# Mutating a nanobody against a Rikenellaceae UPF0102 protein

The target was UPF0102 protein J6V19_01925 from Rikenellaceae, or possibly one domain of it: MFDVTSIDVGSRGEDIAMEWLREQGYYIVERNWRIGHYEIDIIAQHFDTLHFVEVKTRKLGGWQSPYDSIDSRKIAALRRGALAYRNIHHTPFEIQFDLIAIVIDDHGNYTLEYTERII

The starting binder was a 118-residue nanobody (VHH): QVQLVESGGGLVQAGGSLRLSCAASGSILSTLSIGWYRQAPGKQRDFLAVIAVNGDVLYADSVKGRFTISRDNAKNTAYLQMNSLKVEDTAVYYCAARRKRSSGKYYWGQGTQVTVSS

Here is the predicted structure of the unmutated complex.
């Protein structure tokens, strides 16, 4: 029996997303990258594209949907975070914003949906 | 249609070097971003290196300092120079290509075996 609290579910979801991306051939550049008020859950390289991946996780039967829309304030924050990242690292690669939505059950089983280009 | 053919793999002793080649046809190499990947039996495909159309490069931490990606546009060929090889570098090595700003199709070679013996 996998015993997961709501706090632990988010951390578990990020681990799942990172491993799934590795399985798909992505190279994980950063996890939980922060500058000032900006935070990017996962930054992953795939060919000449740098993917900024937001991870949303919920427990099966919970009260929140991981598919709840990313509001305009979050979108603006993501764009500003990408600009900051580009200025700091001088990356020549195009940046793309993606979503991984994860639902975890009481037994540790999960479903995962990857949506590219959410912006 | 872009076609990619890898060569230069083989058996090498630990500490040795190999240079892999990726010959492209059906497109001009300088218009493509080129990546190198590898896959050992039973493991997932690992990213190694990419060279962007503008020539900028990125390496996985596991190979940085040991491997060098490059290209020769006159020969329409990309290279992976592998130095200080270790037994854990044993794998099938693939080159892959993508057109700049393409969200769609990736082109993969058939792979070349590299075996590093102790």
């Amino acid at each position: 029996m996998f015993d997961v609290t709501s706090i632990d579910v988010g951390s578990r979801g990020e681990d799942i997303a990172m491993e799934w991306l590795r399985e798909q051939g992505y190279y994980i550049v950063e996890r939980n990258w922060r500058i000032g008020h900006y935070e990017i859950d996962i930054i992953a390289q795939h060919f000449d594209t740098l993917h900024f991946v937001e991870v949303k996780t919920r427990k099966l039967g919970g009260w929140q949907s991981p598919y709840d829309s990313i509001d305009s304030r979050k979108i603006a924050a993501l764009r500003r975070g990408a600009l900051a990242y580009r200025n700091i690292h001088h990356t020549p690669f195009e940046i793309q914003f993606d979503l991984i939505a994860i639902v975890i059950d009481d037994h540790g089983n999960y479903t995962l949906e990857y949506t590219e280009r959410i912006i | 249609q872009v076609q990619l053919v890898e060569s230069g793999g083989g058996l090498v002793q630990a500490g040795g070097s190999l240079r892999l080649s990726c010959a492209a046809s059906g497109s001009i190499l300088s218009t493509l971003s080129i990546g190198w990947y590898r896959q050992a039996p039973g493991k997932q495909r690992d990213f190694l290196a990419v060279i962007a159309v503008n020539g900028d490069v990125l390496y996985a931490d596991s190979v940085k300092g040991r491997f060098t990606i490059s290209r020769d546009n006159a020969k329409n060929t990309a290279y992976l120079q592998m130095n200080s090889l270790k037994v854990e570098d044993t794998a099938v090595y693939y080159c892959a290509a993508r057109r700049k700003r393409s969200s769609g199709k990736y082109y993969w070679g058939q792979g070349t075996q590299v075996t590093v013996s102790s």

The site centered on the target loop carrying F47 and D48, with P92 and F93 on a second loop and Y27 on a strand. The nanobody's CDR3 and V50 met target F47, its CDR2 lay against P92 and F93, and its framework reached Y27 and the helix bearing E19 and E23. Residues are numbered sequentially along each chain, without an antibody scheme, and both chains happen to have an F47. Every structure and outcome here is a model's prediction, untested by experiment.

1. The first design carried D56M in CDR2, where the aspartate rested against target P92. The model indicated that D56M likely disfavored complex formation relative to the start. The variant could not be placed on the target with confidence. A nonpolar side chain is a reasonable partner for proline, so methionine's length and flexibility may have been the difficulty.

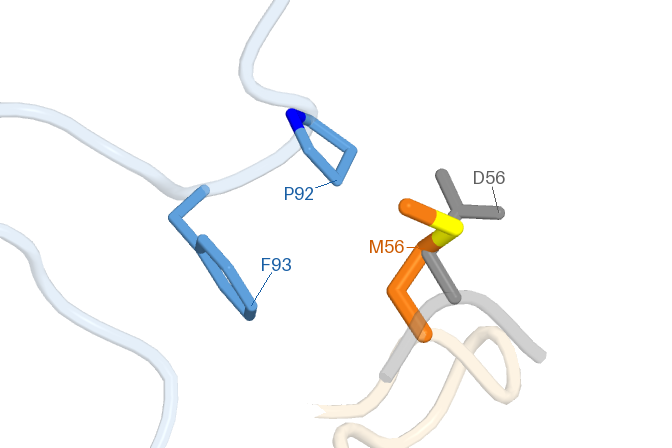
The D56M mutation beside target P92 and F93, with the old side chain gray, the new one orange and target residues blue. Dashes in these pictures mark polar contacts in a single prediction; the description keeps to bonds found in a majority of the models.

2. This design combined S33Y in CDR1 with S103Q in CDR3. S33 lay against target D48 and hydrogen-bonded to it, while S103 had no consistent partner. Predicted affinity for the pair was compromised, and no reliable binding arrangement emerged. A tyrosine ring might not fit where a small hydroxyl had met D48, although the two mutations were not separated.

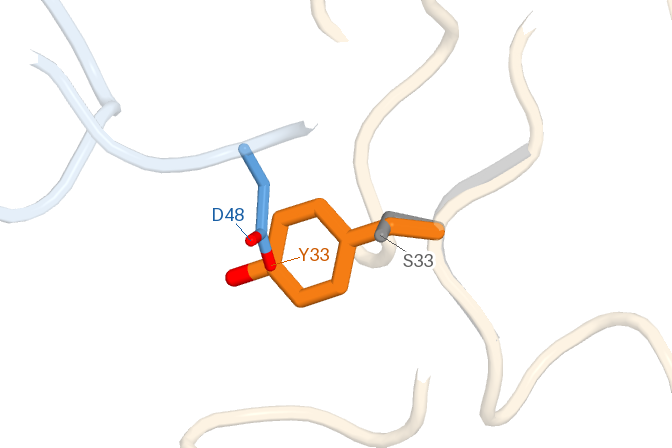
S33Y near target D48, with the variant laid onto the earlier design's pose.

3. K100L replaced a CDR3 lysine that only grazed target D48. The computed effect on binding was negative, and the model no longer settled on a complex. So faint a contact does not explain that well. One possibility is that a positive charge near the acidic D48 helped at a distance, which leucine could not do.

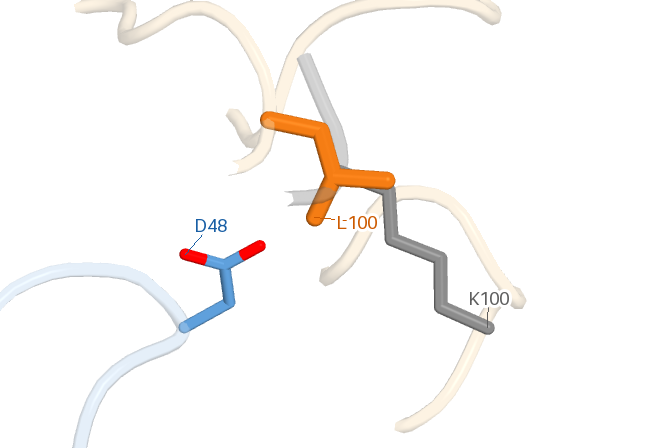
The K100L mutation and target D48.

4. A96G and Y106K were made together in CDR3. A96 touched target F47, and Y106 lay against both H46 and F47. For this pair the predicted binding verdict was unfavorable, with the docking left uncertain. One mutation removed a methyl group from beside the target's phenyl ring and the other brought in a charge, so either could have spoiled its nonpolar surroundings.

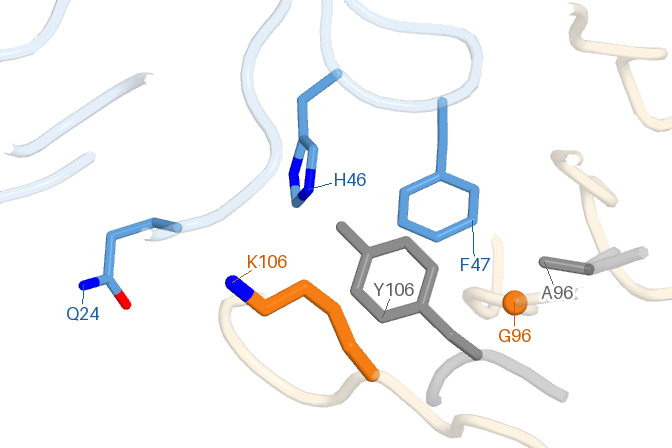
Y106K and A96G with target Q24, H46 and F47.

5. V50W in CDR2 was paired with S103E in CDR3. V50 sat against target F47 and F93, whereas S103 made no lasting contact. The pair was a predicted loss for binding and gave no trustworthy pose. Tryptophan could have crowded the two rings, but the added negative charge, on a loop near target D48, could also have contributed.

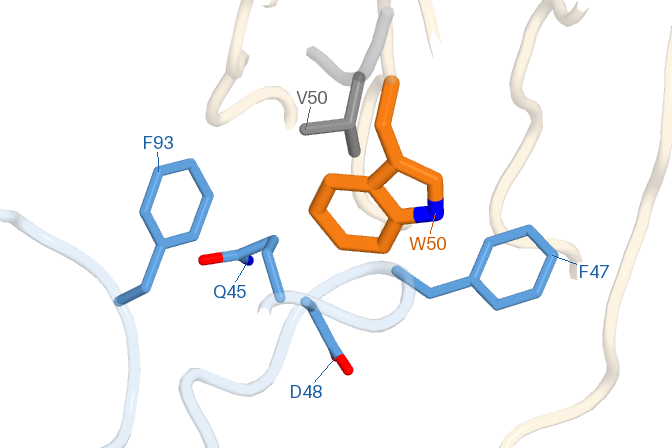
V50W among target Q45, F47, D48 and F93.

6. K100R exchanged the lysine at the fringe of target D48 for arginine. In the model, this likely left complex formation unaffected, so the start remained the running best. Arginine brushed D48 just as lightly. Set beside the leucine result, this suggested that the charge mattered more than the group carrying it.

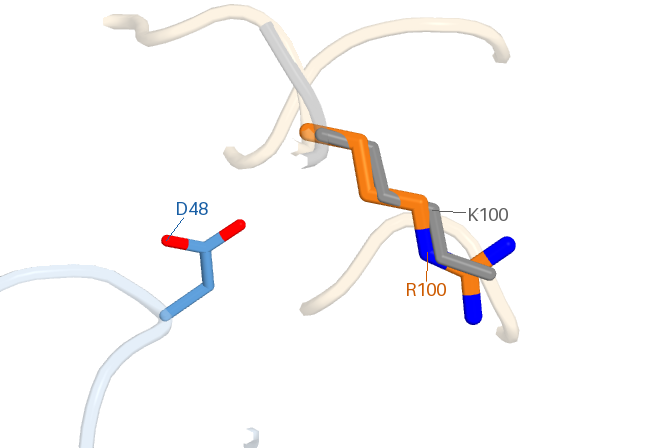
The K100R mutation and target D48.

7. V50P, made alone, changed the valine that touched target F47 and F93. Affinity was predicted to suffer, and the nanobody's position became uncertain. Proline lacks a backbone NH and sits poorly in most β-strands, so it may have distorted the start of CDR2 as well as removing valine's fit against the rings.

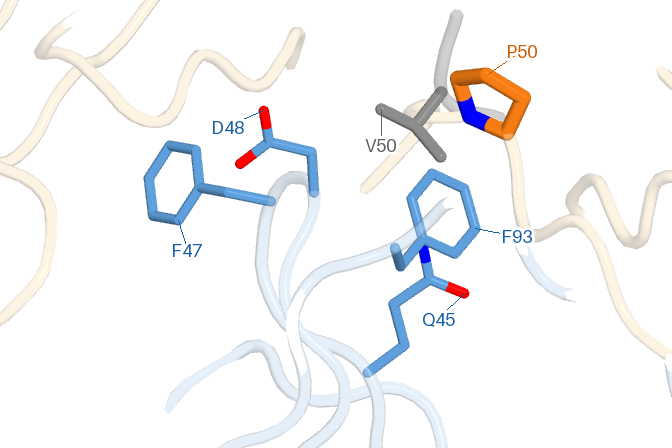
V50P among target Q45, F47, D48 and F93.

8. This design joined V57T in CDR2 to R98K in CDR3. V57 skimmed target F93. R98 lay against target F47, formed a salt bridge with D48 and hydrogen-bonded to T49, but also came close to the positive R117. The modelled effect on binding was positive, and the double mutant became the running best. T57 still only skimmed F93. K98 kept the F47 contact and gave up the rest, while binder Q44 lost its packing against target E23. Relief of the repulsion from R117 may have outweighed the lost polar bonds, though neither mutation was tested alone.

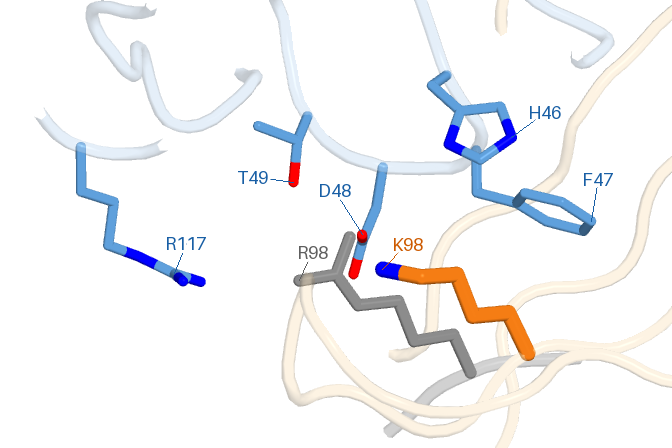
R98K with target H46, F47, D48, T49 and R117.

9. K98W replaced the newly introduced lysine, which leaned on target F47. Here the computed verdict was strongly unfavorable, and no dependable complex was found. Pairing two aromatic rings can look attractive, but this position had accommodated only flexible, basic side chains. The rigid indole probably lacked room, and it also removed a positive charge from near target D48.

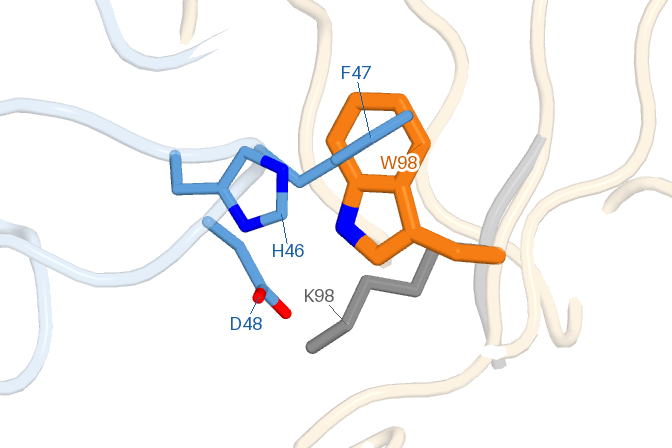
K98W near target H46, F47 and D48, with the variant laid onto the earlier design's pose.

10. Y106I changed the CDR3 tyrosine that lay across target H46 and F47. It was a large predicted gain for binding and became the running best, with V57T and R98K retained. Isoleucine touched F47 but no longer H46. A compact, branched hydrocarbon may have fitted the phenyl ring better than tyrosine did, and the H46 contact was apparently dispensable.

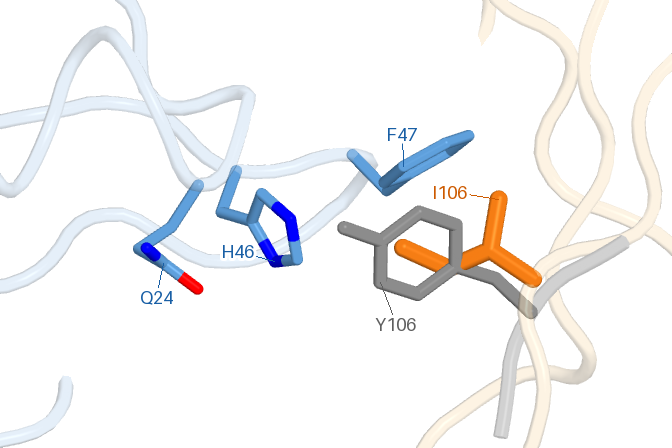
Y106I with target Q24, H46 and F47.

11. K100R was tried again in this background, where the lysine lightly touched both D48 and E94 of the target. Once more it likely left the modelled complex about as favorable, and it was not kept. Arginine retained only the faint D48 contact. Either basic residue seemed adequate beside these acidic groups.

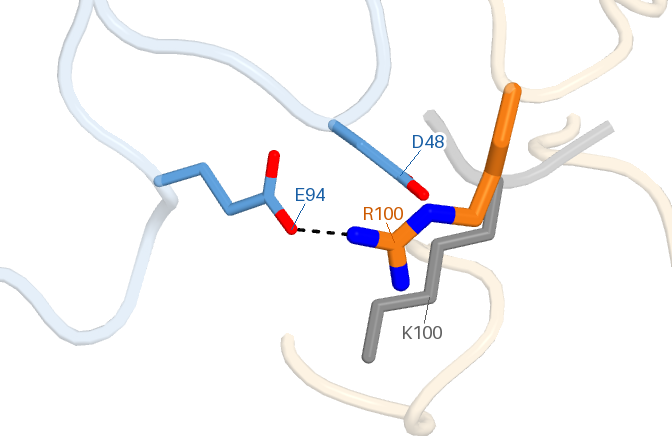
K100R with target D48 and E94.

12. D56V and I106F came together. D56 now rested against both P92 and F93 of the target, and I106 against F47. Computed affinity fell below that of the running best. V56 kept both contacts, and F106 touched H46 as well as F47. Hydrogen bonds appeared from binder K98 to target H46 and from binder S103 to target E116, but binder A52 lost target F93. The added bonds thus brought no net benefit. Restoring a ring at 106 may have undone the isoleucine's advantage, although valine's share was unknown.

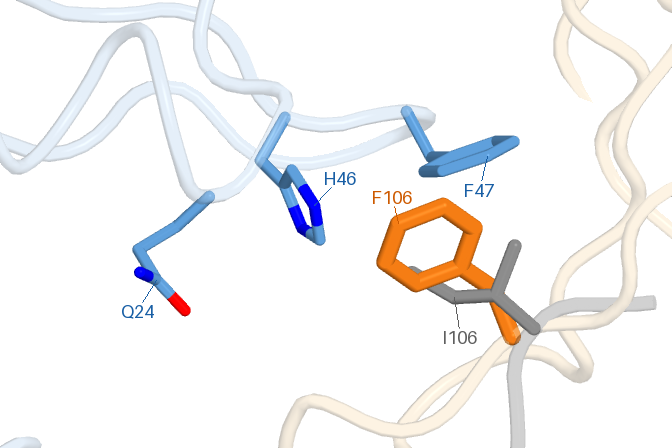
I106F with target Q24, H46 and F47.

13. A52L enlarged a CDR2 alanine that sat against target F93. The predicted effect on binding was strongly negative. Leucine reached target D48 as well as F93, but three other binder residues lost packing: S33 against D48, D56 against F93 and L58 against Y27. The larger side chain probably acted as a wedge, holding its neighbors off the target.

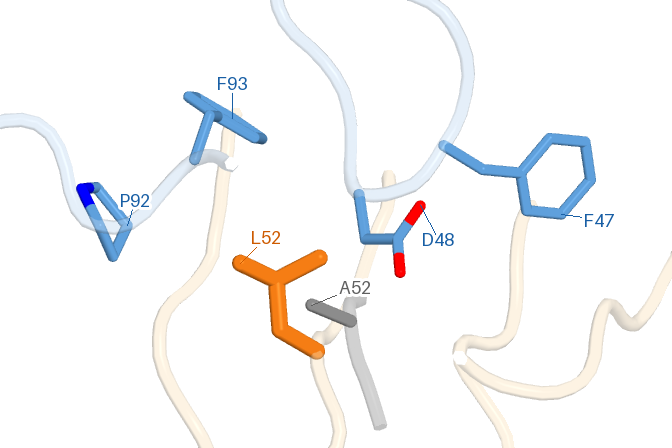
A52L among target F47, D48, P92 and F93.

14. V53T put a hydroxyl on a CDR2 residue that had only marginal contact with target D48. The model's verdict on binding was neutral, and the running best stood. Threonine found no regular partner, consistent with a peripheral position where a similarly sized side chain made little difference.

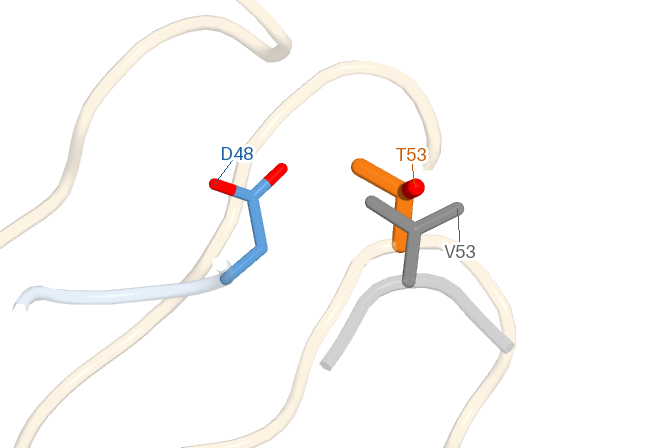
The V53T mutation and target D48.

15. S33F, made alone, replaced the CDR1 serine, which by now lay against both F47 and D48 of the target. It was a large computed loss for binding, and the model could not dock the variant convincingly. As with the earlier tyrosine, the likeliest explanation was too much bulk against the target loop. Phenylalanine also offered D48 no hydrogen bond.

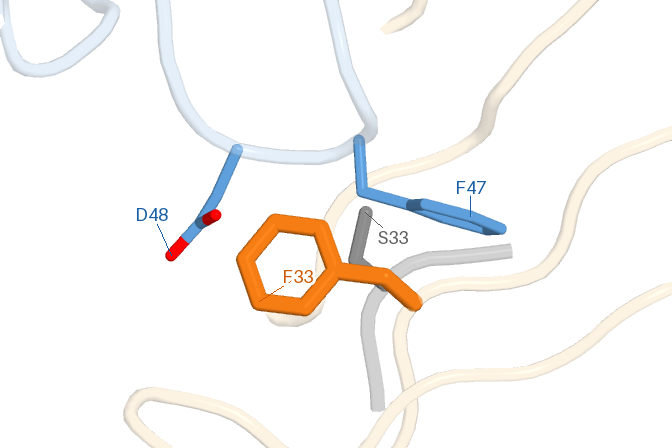
S33F with target F47 and D48.

16. G35M added a side chain at the end of CDR1, where glycine scarcely reached target F47. By prediction, it likely disfavored complex formation. Methionine did pack against F47, but the nanobody shifted. Binder Y37 moved onto target F47, giving up its packing and backbone hydrogen bond with target G25. Binder S33 left F47 and hydrogen-bonded to D48, while Q44 bonded to the backbone of target E23. The space above the glycine may have been what let the target's ring seat properly.

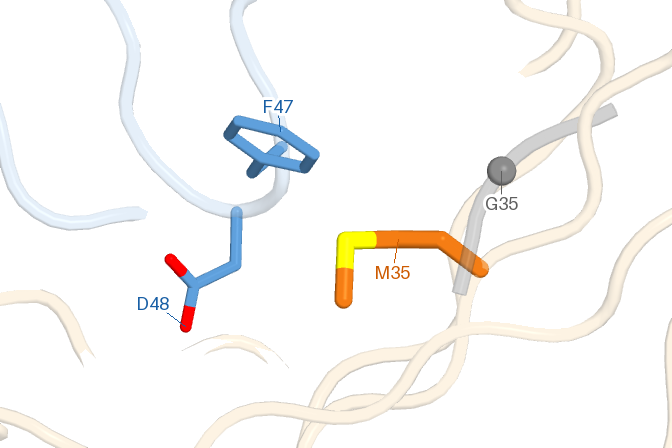
G35M with target F47 and D48.

17. R101S removed a CDR3 arginine that formed a salt bridge with target E94. Predicted affinity was essentially unaltered, and the mutation was not carried forward. Serine made no persistent contact, so the bridge apparently contributed little. That is common for ion pairs at the edge of an interface, where water competes for both charges.

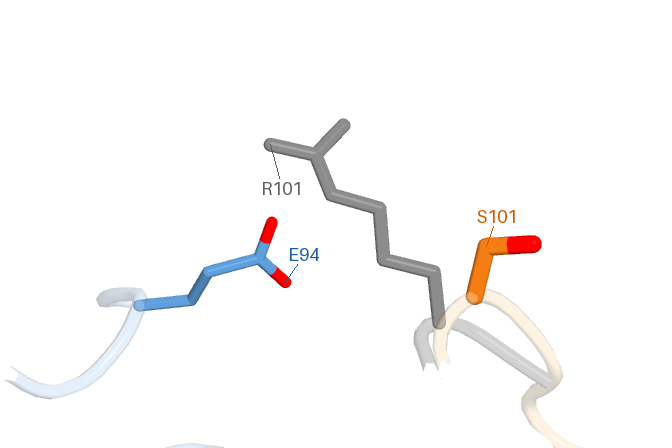
The R101S mutation and target E94.

18. D56A trimmed the CDR2 aspartate lying against target P92 and F93. Its modelled effect on binding was positive, and it became the running best. Alanine kept both contacts, and binder N54 gained a hydrogen bond to the backbone of P92. Removing a carboxylate from this nonpolar patch without adding bulk probably let the loop settle closer. That would also fit methionine's poor showing and the lack of a gain in the valine-containing design.

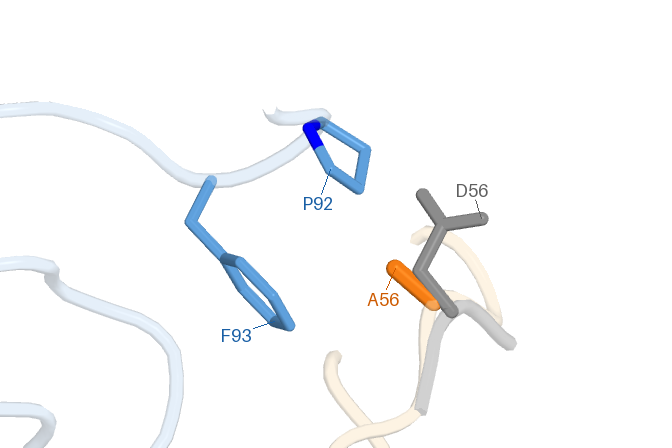
D56A beside target P92 and F93.

The best design overall carried D56A, V57T, R98K and Y106I, and was predicted to bind far better than the start, with a confidently modelled interface: QVQLVESGGGLVQAGGSLRLSCAASGSILSTLSIGWYRQAPGKQRDFLAVIAVNGATLYADSVKGRFTISRDNAKNTAYLQMNSLKVEDTAVYYCAAKRKRSSGKIYWGQGTQVTVSS

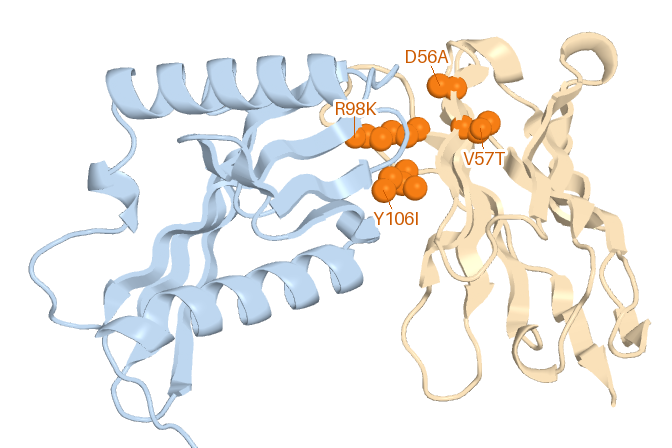
The whole final complex, with the target pale blue, the binder pale orange and side chains that differ from the start as orange spheres.

Taken together, the predictions favored a close fit of modest side chains around the target's aromatic residues. Target F47 was the center, surrounded by binder S33, V50, A96, K98 and I106. The preferred arrangement had isoleucine at 106, valine at 50, serine at 33 and glycine at 35, with lysine at 98 supported only in combination with T57. Target P92 and F93 were best met by alanines at 52 and 56, with N54 bonding to the P92 backbone.

The framework completed the modelled interface, although its role was not tested by mutation. Binder F47 and A60 joined CDR2's L58 against target Y27, D61 made a backbone hydrogen bond to Y27, Y37 met target G25, and Q44 bonded to target E19. The predictions also favored a basic residue at 100, whose lysine formed a salt bridge with target E94 in the final design, while 53 and 101 tolerated the changes tried.

The main things to avoid, on these predictions, were large side chains at 33, 35, 52 and 56, tryptophan at 98, proline at 50 and a nonpolar replacement at 100. Extra contacts were a poor guide, since added bulk could reach more of the target while displacing neighbors that already fitted.